# Mutating a nanobody against a tetratricopeptide repeat protein

The surface covered by this nanobody is built from helices, with acidic and lysine side chains interspersed among leucines, isoleucine and aromatic rings. It belongs to a tetratricopeptide repeat protein from the spotted fever group, and the sequence shown may be just one domain. None of these binders has been made or assayed, so all structures and binding effects are predictions.

Target sequence: MFNKQPESVANDFEKELAECDKTIKQNPSDADSYIGYGFRLRILGLRFPEKYELALEAYNKAIEFNPNDAKAYFYKGLALDALQEYEEAI

Starting nanobody: QVQLAESGGGLVQPGGSLRLSCSASGGFGLFSTTGWYRQAPGKQRELVASITGEIIPTTNYADSVKGRFTISRDNVEKRVYLEMNNLKPEDTAVYYCNAERLSDDYWGQGTQVTVSS

Backbone model:
Amino acid sequence: MFNKQPESVANDFEKELAECDKTIKQNPSDADSYIGYGFRLRILGLRFPEKYELALEAYNKAIEFNPNDAKAYFYKGLALDALQEYEEAI
Amino acid sequence: QVQLAESGGGLVQPGGSLRLSCSASGGFGLFSTTGWYRQAPGKQRELVASITGEIIPTTNYADSVKGRFTISRDNVEKRVYLEMNNLKPEDTAVYYCNAERLSDDYWGQGTQVTVSS
């Protein structure tokens, strides 16, 4: 978020995160729900890079509940790459 | 390991003020919701105030504290505060800092607030 115009965009992201929170509270061991949450957090990391760390935590929870899920490892790799690129740029 | 620590409790006269503070290792930027709960003797723990939202923060207050208590978050000091004004004997309780992340709840040890003449 870097100007006033994106107020509705910020509201959309907050709503998406709230839906992710609700989904994992309804079934806290569903690996796919954590993958979805991690995906949203990685996108948010483009504007708020500290969210890459939370995305990694979400993917790690997905792996905890389904260690054979190739999707979780793939998205975790993307988030790690994004976090490393951010840390090298600053 | 997430660790939450409260401070600022104590004994105060009716009408007085206290400021509670909560710290988290690494700060509060990784939590979707942070807030304060309280538990009086013989009662269930109840929400006092919360901040929800990463980008556009939204605060929520129990009806019994609206207009008297203010929750705030300071990202520089890595703290969440509860400013308590015009305190009443019914505010006497152990106050707990709370933070939520990825369906997990984290709680501090609690700090006693006693409002008595």

Numbering runs sequentially along each chain rather than following an antibody scheme. The binder contacts the target through its loops CDR1, CDR2 and CDR3. Each round mutates the current lead, the best design so far, and is compared with it.

## Round 1: glutamate 54 to glycine

The binder's Glu54, in CDR2, forms a salt bridge with target Lys51 and a backbone hydrogen bond with target Glu14. With glycine here, the variant underperforms in silico and is set aside. It has no reliable bound model, probably because glycine leaves no side chain to engage the target.

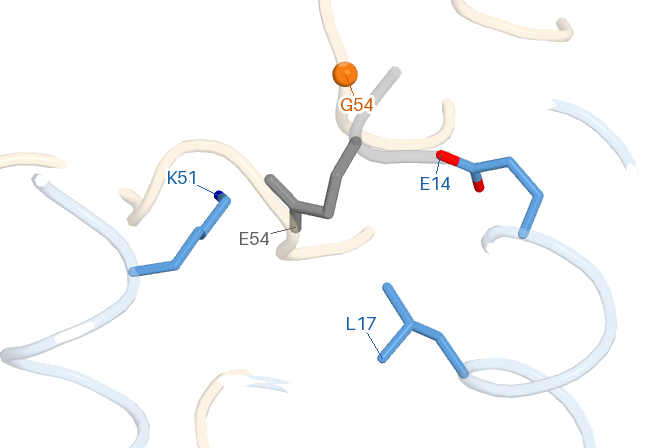
Glutamate 54 to glycine, overlaid on the earlier pose near target Glu14, Leu17 and Lys51, with the old side chain gray, the new one orange and target residues blue. Dashes in these pictures mark polar contacts in a single prediction; a bond that most other predictions lack is treated as absent in the text.

## Round 2: serine 32 to glycine

In CDR1, Ser32 only grazes target Asp21 and Tyr37. Changing it to glycine is expected to reduce affinity. The binding mode becomes uncertain, which such faint contacts do not readily explain.

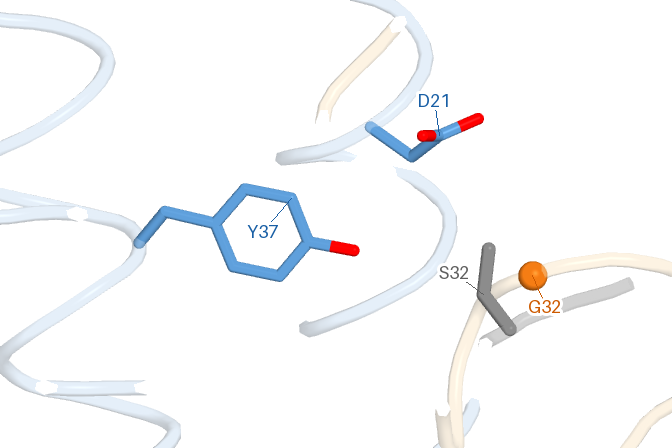
Serine 32 to glycine beside target Asp21 and Tyr37.

## Round 3: leucine 102 to asparagine

Leu102 of CDR3 nestles among target Tyr37, Leu54, Glu57, Ala58 and Lys61. The asparagine variant is a poorer predicted binder, with no dependable placement. A polar amide presumably suits this partly hydrophobic hollow less well than leucine does.

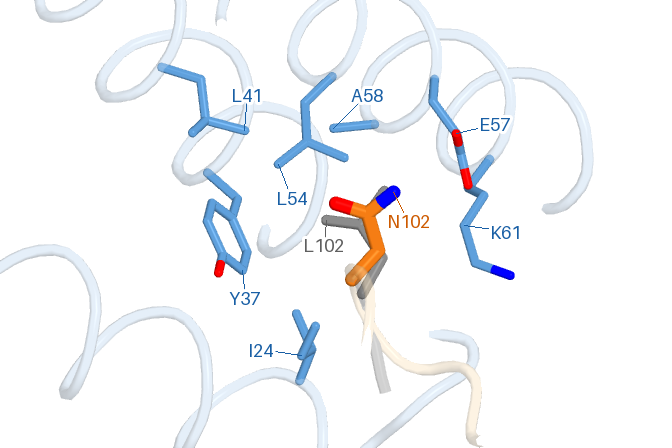
Leucine 102 to asparagine, overlaid on the earlier pose near target Tyr37, Leu54 and Ala58.

## Round 4: glycine 29 to serine

Gly29, in CDR1, makes a backbone hydrogen bond with target Lys51. Serine here outperforms glycine in silico, and this variant becomes the current lead. The same bond persists and the residue gains no other contact. Serine may steady the loop by restricting a flexible backbone.

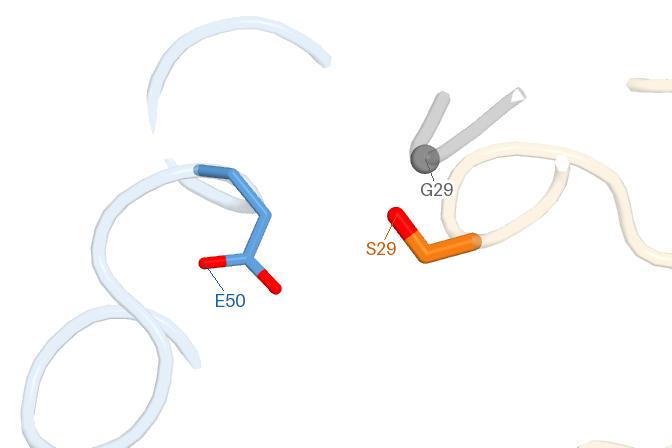
Glycine 29 to serine near target Glu50.

## Round 5: glycine 53 to serine

Gly53, in CDR2, just brushes target Glu14. Serine at this position is predicted to be damaging, and no convincing complex emerges. The loop may need a backbone conformation that glycine adopts most easily, or may lack room for a side chain.

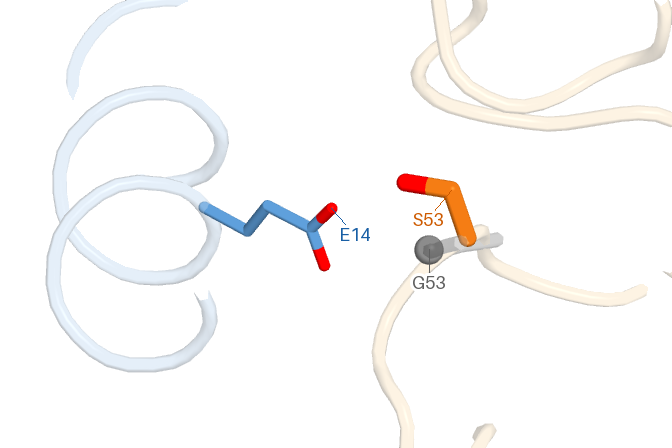
Glycine 53 to serine beside target Glu14.

## Round 6: glutamate 100 to alanine

The CDR3 residue Glu100 forms a salt bridge with target Lys25 while lying near the like-charged target Asp21. Alanine is expected to reduce affinity sharply. The variant cannot be placed reliably, suggesting that the salt bridge is worth more than the nearby repulsion costs.

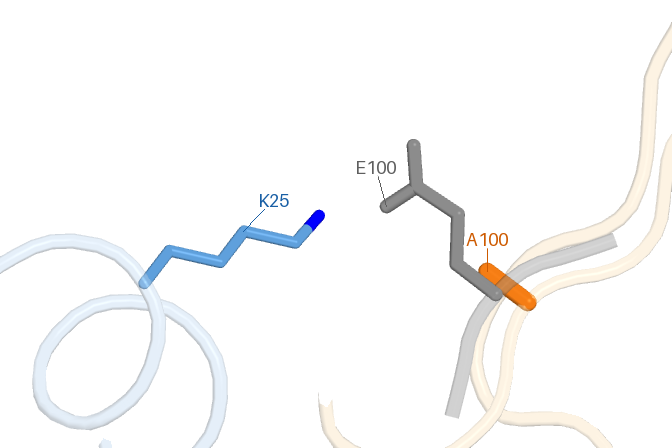
Glutamate 100 to alanine near target Lys25.

## Round 7: serine 29 to valine

The binder's Ser29 holds target Lys51 through a backbone hydrogen bond. The valine variant underperforms in silico and has no settled pose. Its branched side chain may be harder than serine's to accommodate in this loop.

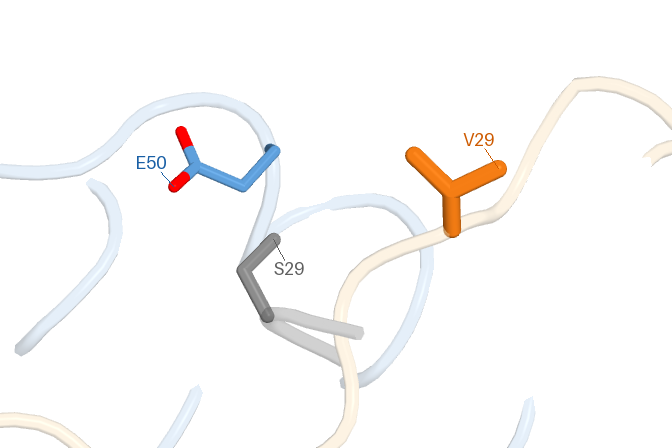
Serine 29 to valine, overlaid on the earlier pose near target Glu50.

## Round 8: isoleucine 55 to asparagine and leucine 102 to lysine

In the current lead, Ile55 of CDR2 rests against target Ala10 and Asn11, with a backbone hydrogen bond to target Glu14. The binder's Leu102 fills its hollow beside target Tyr37. The double mutant is a much poorer predicted binder, with an unresolved binding mode. Both mutations exchange a hydrophobic group for a polar one, and either could be responsible.

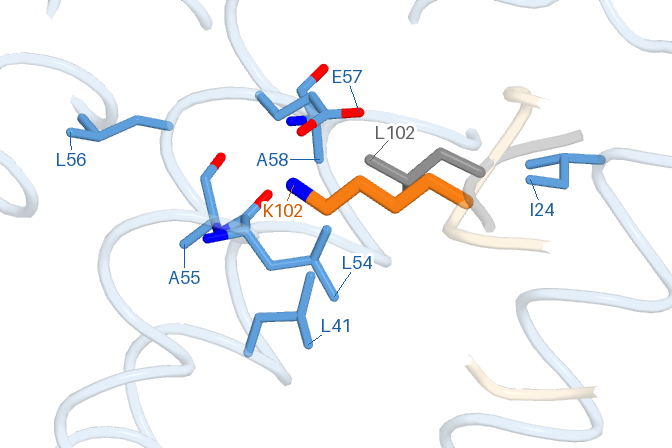
Leucine 102 to lysine, overlaid on the earlier pose near target Leu54, Glu57 and Ala58.

## Round 9: glutamate 100 to alanine and serine 103 to alanine

The binder's Glu100 pairs with target Lys25, while Ser103 of CDR3 touches target Ile24 and hydrogen-bonds to target Tyr34. Together, the alanines are predicted to be severely damaging and give no trustworthy pose. Mutating Glu100 alone has a similar effect, so this says little about position 103.

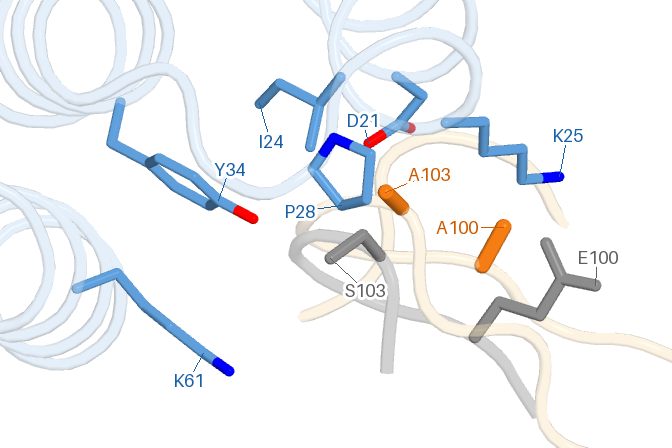
Glutamate 100 to alanine and serine 103 to alanine near target Ile24, Lys25 and Tyr34.

## Round 10: leucine 102 to aspartate

The binder's Leu102 contacts target Tyr37, Leu54 and Ala58, along with target Glu57 and Lys61. Aspartate underperforms by a wide margin in silico, leaving the complex ill defined. Burying a carboxylate among nonpolar groups, close to another acid, is probably costly.

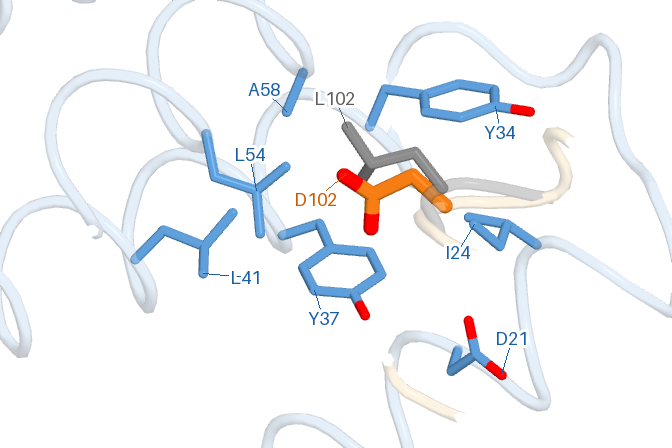
Leucine 102 to aspartate, overlaid on the earlier pose near target Tyr37, Leu54 and Ala58.

## Round 11: glycine 53 to aspartate and isoleucine 55 to leucine

The binder's Gly53 skims target Glu14, and its Ile55 bonds to that residue through the backbone while touching target Ala10 and Asn11. These mutations are expected to reduce affinity greatly, and no reliable pose results. Aspartate could distort the loop or repel the glutamate, but its effect cannot be separated from leucine's.

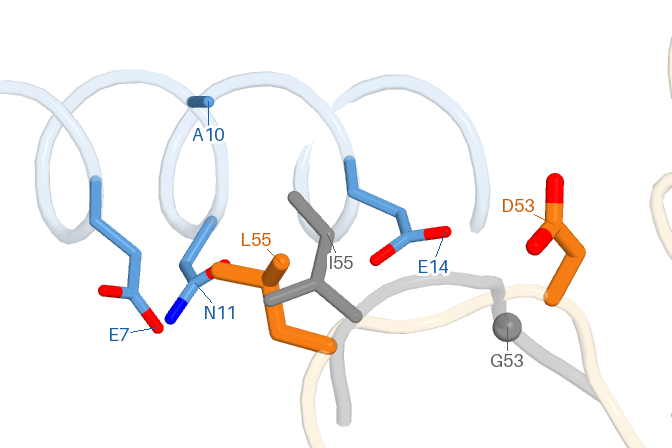
Glycine 53 to aspartate and isoleucine 55 to leucine, overlaid on the earlier pose near target Ala10, Asn11 and Glu14.

## Round 12: arginine 101 to aspartate and serine 103 to phenylalanine

Arg101, in CDR3, lies against target Leu54 and forms a salt bridge with target Glu57. The binder's Ser103 meets target Ile24 and Tyr34. The variant is a far poorer predicted binder, and its position is uncertain. Charge reversal opposite the glutamate and crowding by the new ring are both plausible causes.

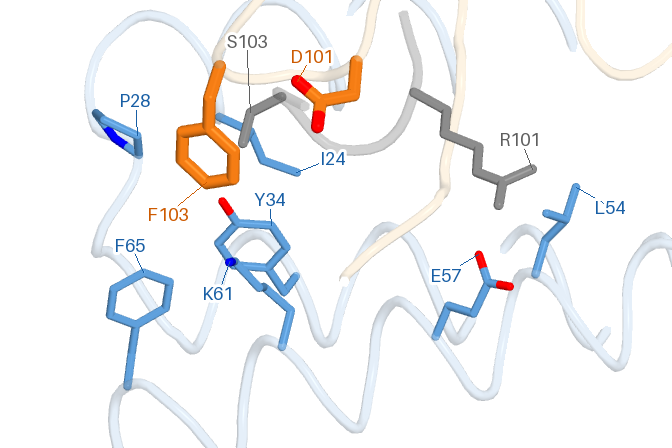
Arginine 101 to aspartate and serine 103 to phenylalanine near target Ile24, Tyr34 and Glu57.

## Round 13: serine 32 to aspartate

In the current lead, Ser32 hydrogen-bonds to target Asp21. Aspartate is predicted to be highly damaging. No credible complex is found, perhaps because the mutation brings negative charges face to face.

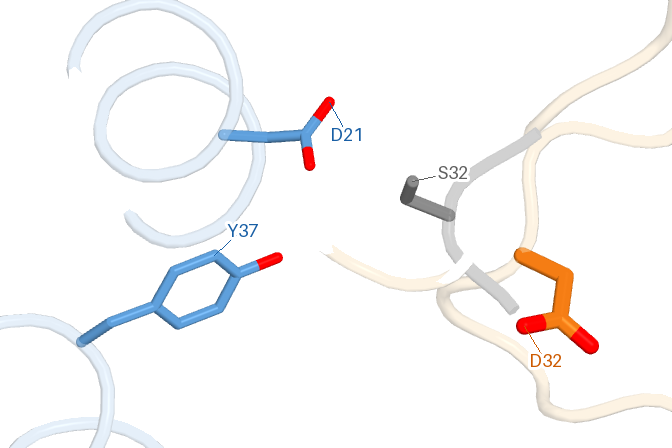
Serine 32 to aspartate, overlaid on the earlier pose near target Asp21 and Tyr37.

## Round 14: leucine 30 to asparagine and leucine 102 to arginine

Leu30 of CDR1 leans on target Glu50, and the binder's Leu102 occupies the hollow by target Tyr37 and Ala58. This combination badly underperforms in silico and lacks a dependable pose. The result fits the other polar replacements at 102, although position 30 may contribute.

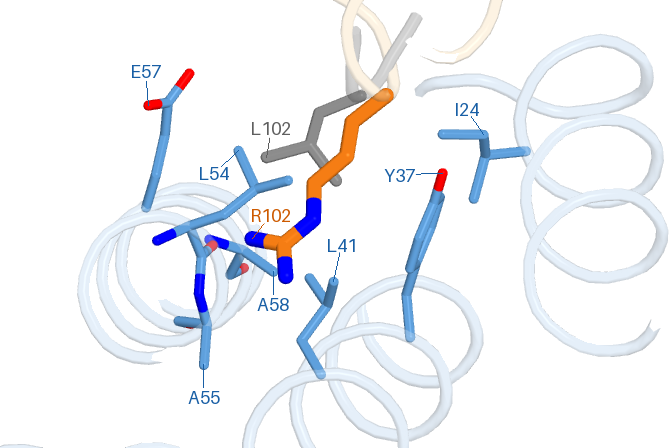
Leucine 102 to arginine, overlaid on the earlier pose near target Tyr37, Leu54 and Glu57.

## Round 15: serine 32 to asparagine

This mutation replaces the binder hydroxyl that bonds to target Asp21 with an amide. It is expected to reduce affinity. Asn32 makes only glancing contact with target Asp21 and Tyr37, so it apparently gives up the hydrogen bond without useful packing in return.

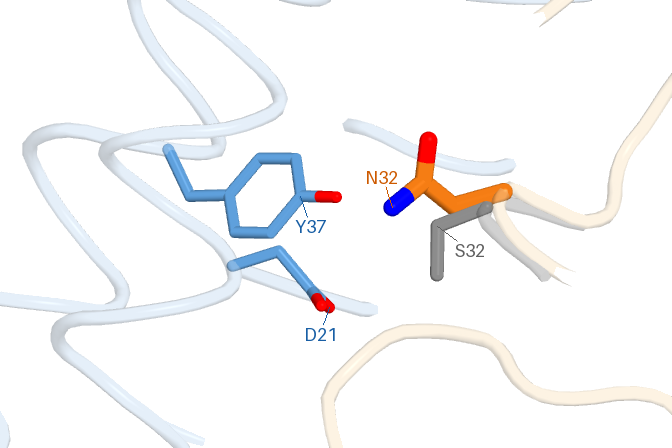
Serine 32 to asparagine beside target Asp21 and Tyr37.

## Round 16: glycine 53 to lysine

The binder's Gly53 makes marginal contact with target Glu14. The lysine variant is a poorer predicted binder, without a well-defined pose. Even a complementary charge does not help, which again suggests that the loop prefers glycine.

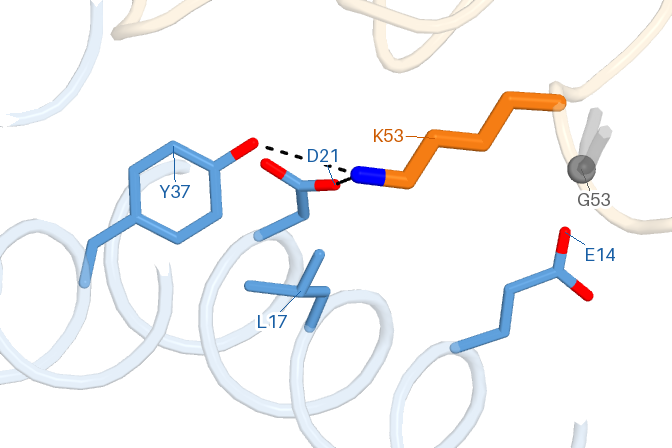
Glycine 53 to lysine near target Glu14, Leu17 and Asp21.

## Round 17: glutamate 54 to tyrosine

The binder's Glu54 pairs with target Lys51, but its charge also lies near target Glu14, to which its backbone bonds. Tyrosine is expected to enhance affinity greatly, and the variant becomes the current lead.

Tyr54 keeps the backbone bond, settles among target Leu17, Tyr37, Leu41, Leu44, Lys51 and Leu54, and hydrogen-bonds to target Tyr37. Next door, the binder's Ile55 gains target Phe13 and Leu44, ceding target Ala10 to the binder's Ile56. Filling a leucine-rich pocket and removing a repulsion seem to more than repay the lost salt bridge.

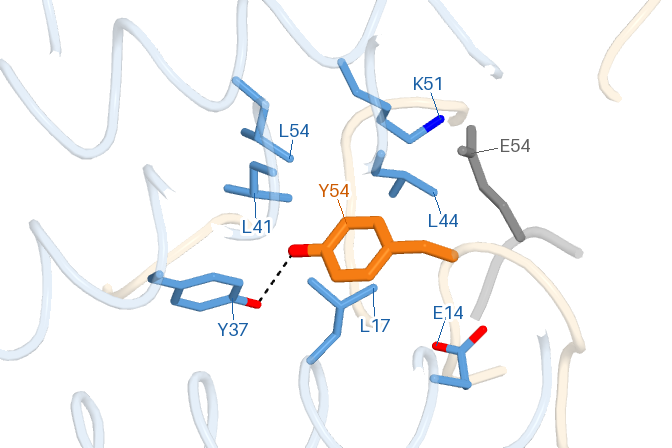
Glutamate 54 to tyrosine, with the old binder overlaid on the new pose, among target Leu17, Tyr37, Leu41, Leu44 and Leu54.

## Round 18: serine 32 to tyrosine and serine 103 to alanine

In the current lead, Ser32 lightly touches target Asp21 and Tyr37, and Ser103 hydrogen-bonds to target Tyr34. The pair of mutations is predicted to be advantageous, and both are carried forward.

Tyr32 now lies against target Asp21, and Ala103 against target Ile24. The binder's Ile55 adds contacts with target Glu14 and Leu17, while its Tyr54 loses the hydrogen bond to target Tyr37. Closer packing may outweigh the lost hydrogen bonds, but neither mutation can be credited alone.

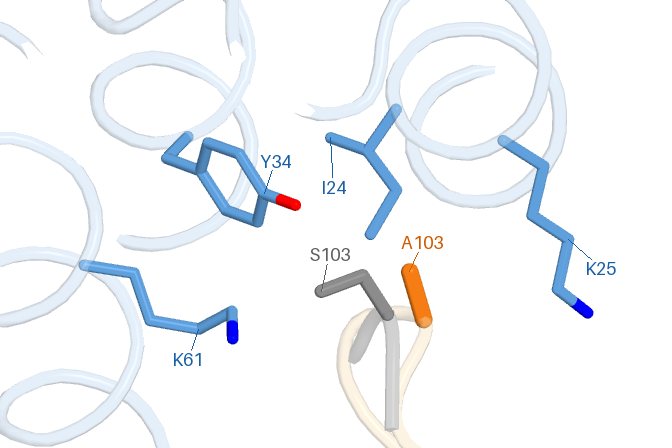
Serine 103 to alanine near target Ile24 and Tyr34.

## Round 19: arginine 101 to tyrosine

The binder's Arg101 lies along target Glu57 and forms a salt bridge with it. The tyrosine variant markedly underperforms in silico and is set aside. Tyr101 contacts target Leu54 and Glu57, and the binder's Asp104 no longer sits near that glutamate. However, the salt bridge is gone, and the binder's Tyr54 loses contact with target Tyr37. Ring packing appears to be a poor substitute for positive charge here.

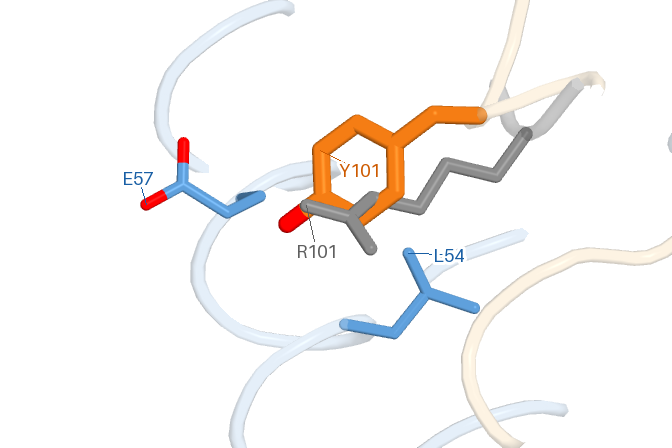
Arginine 101 to tyrosine beside target Leu54 and Glu57.

## The final design

The best design comes from round 18 and carries glycine 29 to serine, serine 32 to tyrosine, glutamate 54 to tyrosine and serine 103 to alanine. It is a far better predicted binder than the starting nanobody, and its interface is modelled with confidence.

Final nanobody: QVQLAESGGGLVQPGGSLRLSCSASGGFSLFYTTGWYRQAPGKQRELVASITGYIIPTTNYADSVKGRFTISRDNVEKRVYLEMNNLKPEDTAVYYCNAERLADDYWGQGTQVTVSS

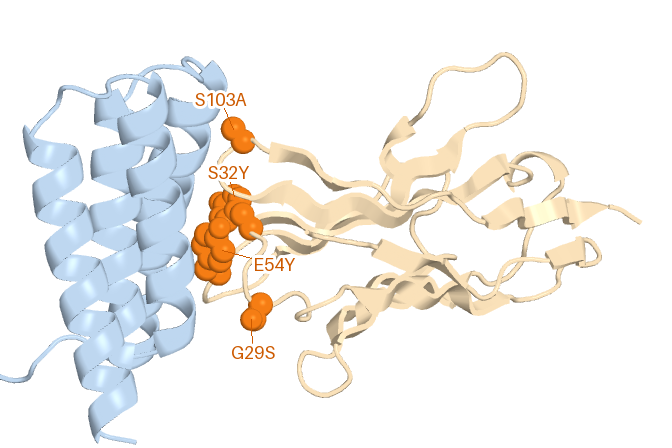
The final complex, with the target pale blue, the binder pale orange and side chains that differ from the start as orange spheres.

## What this target wants from a binder

The predictions favor hydrophobic anchors flanked by salt bridges. Tyrosine at binder position 54 fills the target's leucine-rich pocket, with isoleucines at 55 and 56 extending the contact and backbone hydrogen bonds holding target Glu14. Leucine at binder position 102 occupies the hollow between target Ile24, Tyr37 and Ala58.

Around these anchors, the predictions favor binder Glu100 opposite target Lys25 and binder Arg101 opposite target Glu57. Binder Asp104 also pairs with target Lys61, though it is never varied. Serine is preferred at binder position 29 and glycine at 53, while Tyr32 and Ala103 are supported only as a pair.

The predictions argue against polar or charged residues at binder position 102, a side chain at 53, an acid at 32 facing target Asp21, and removal of the charges at 100 and 101.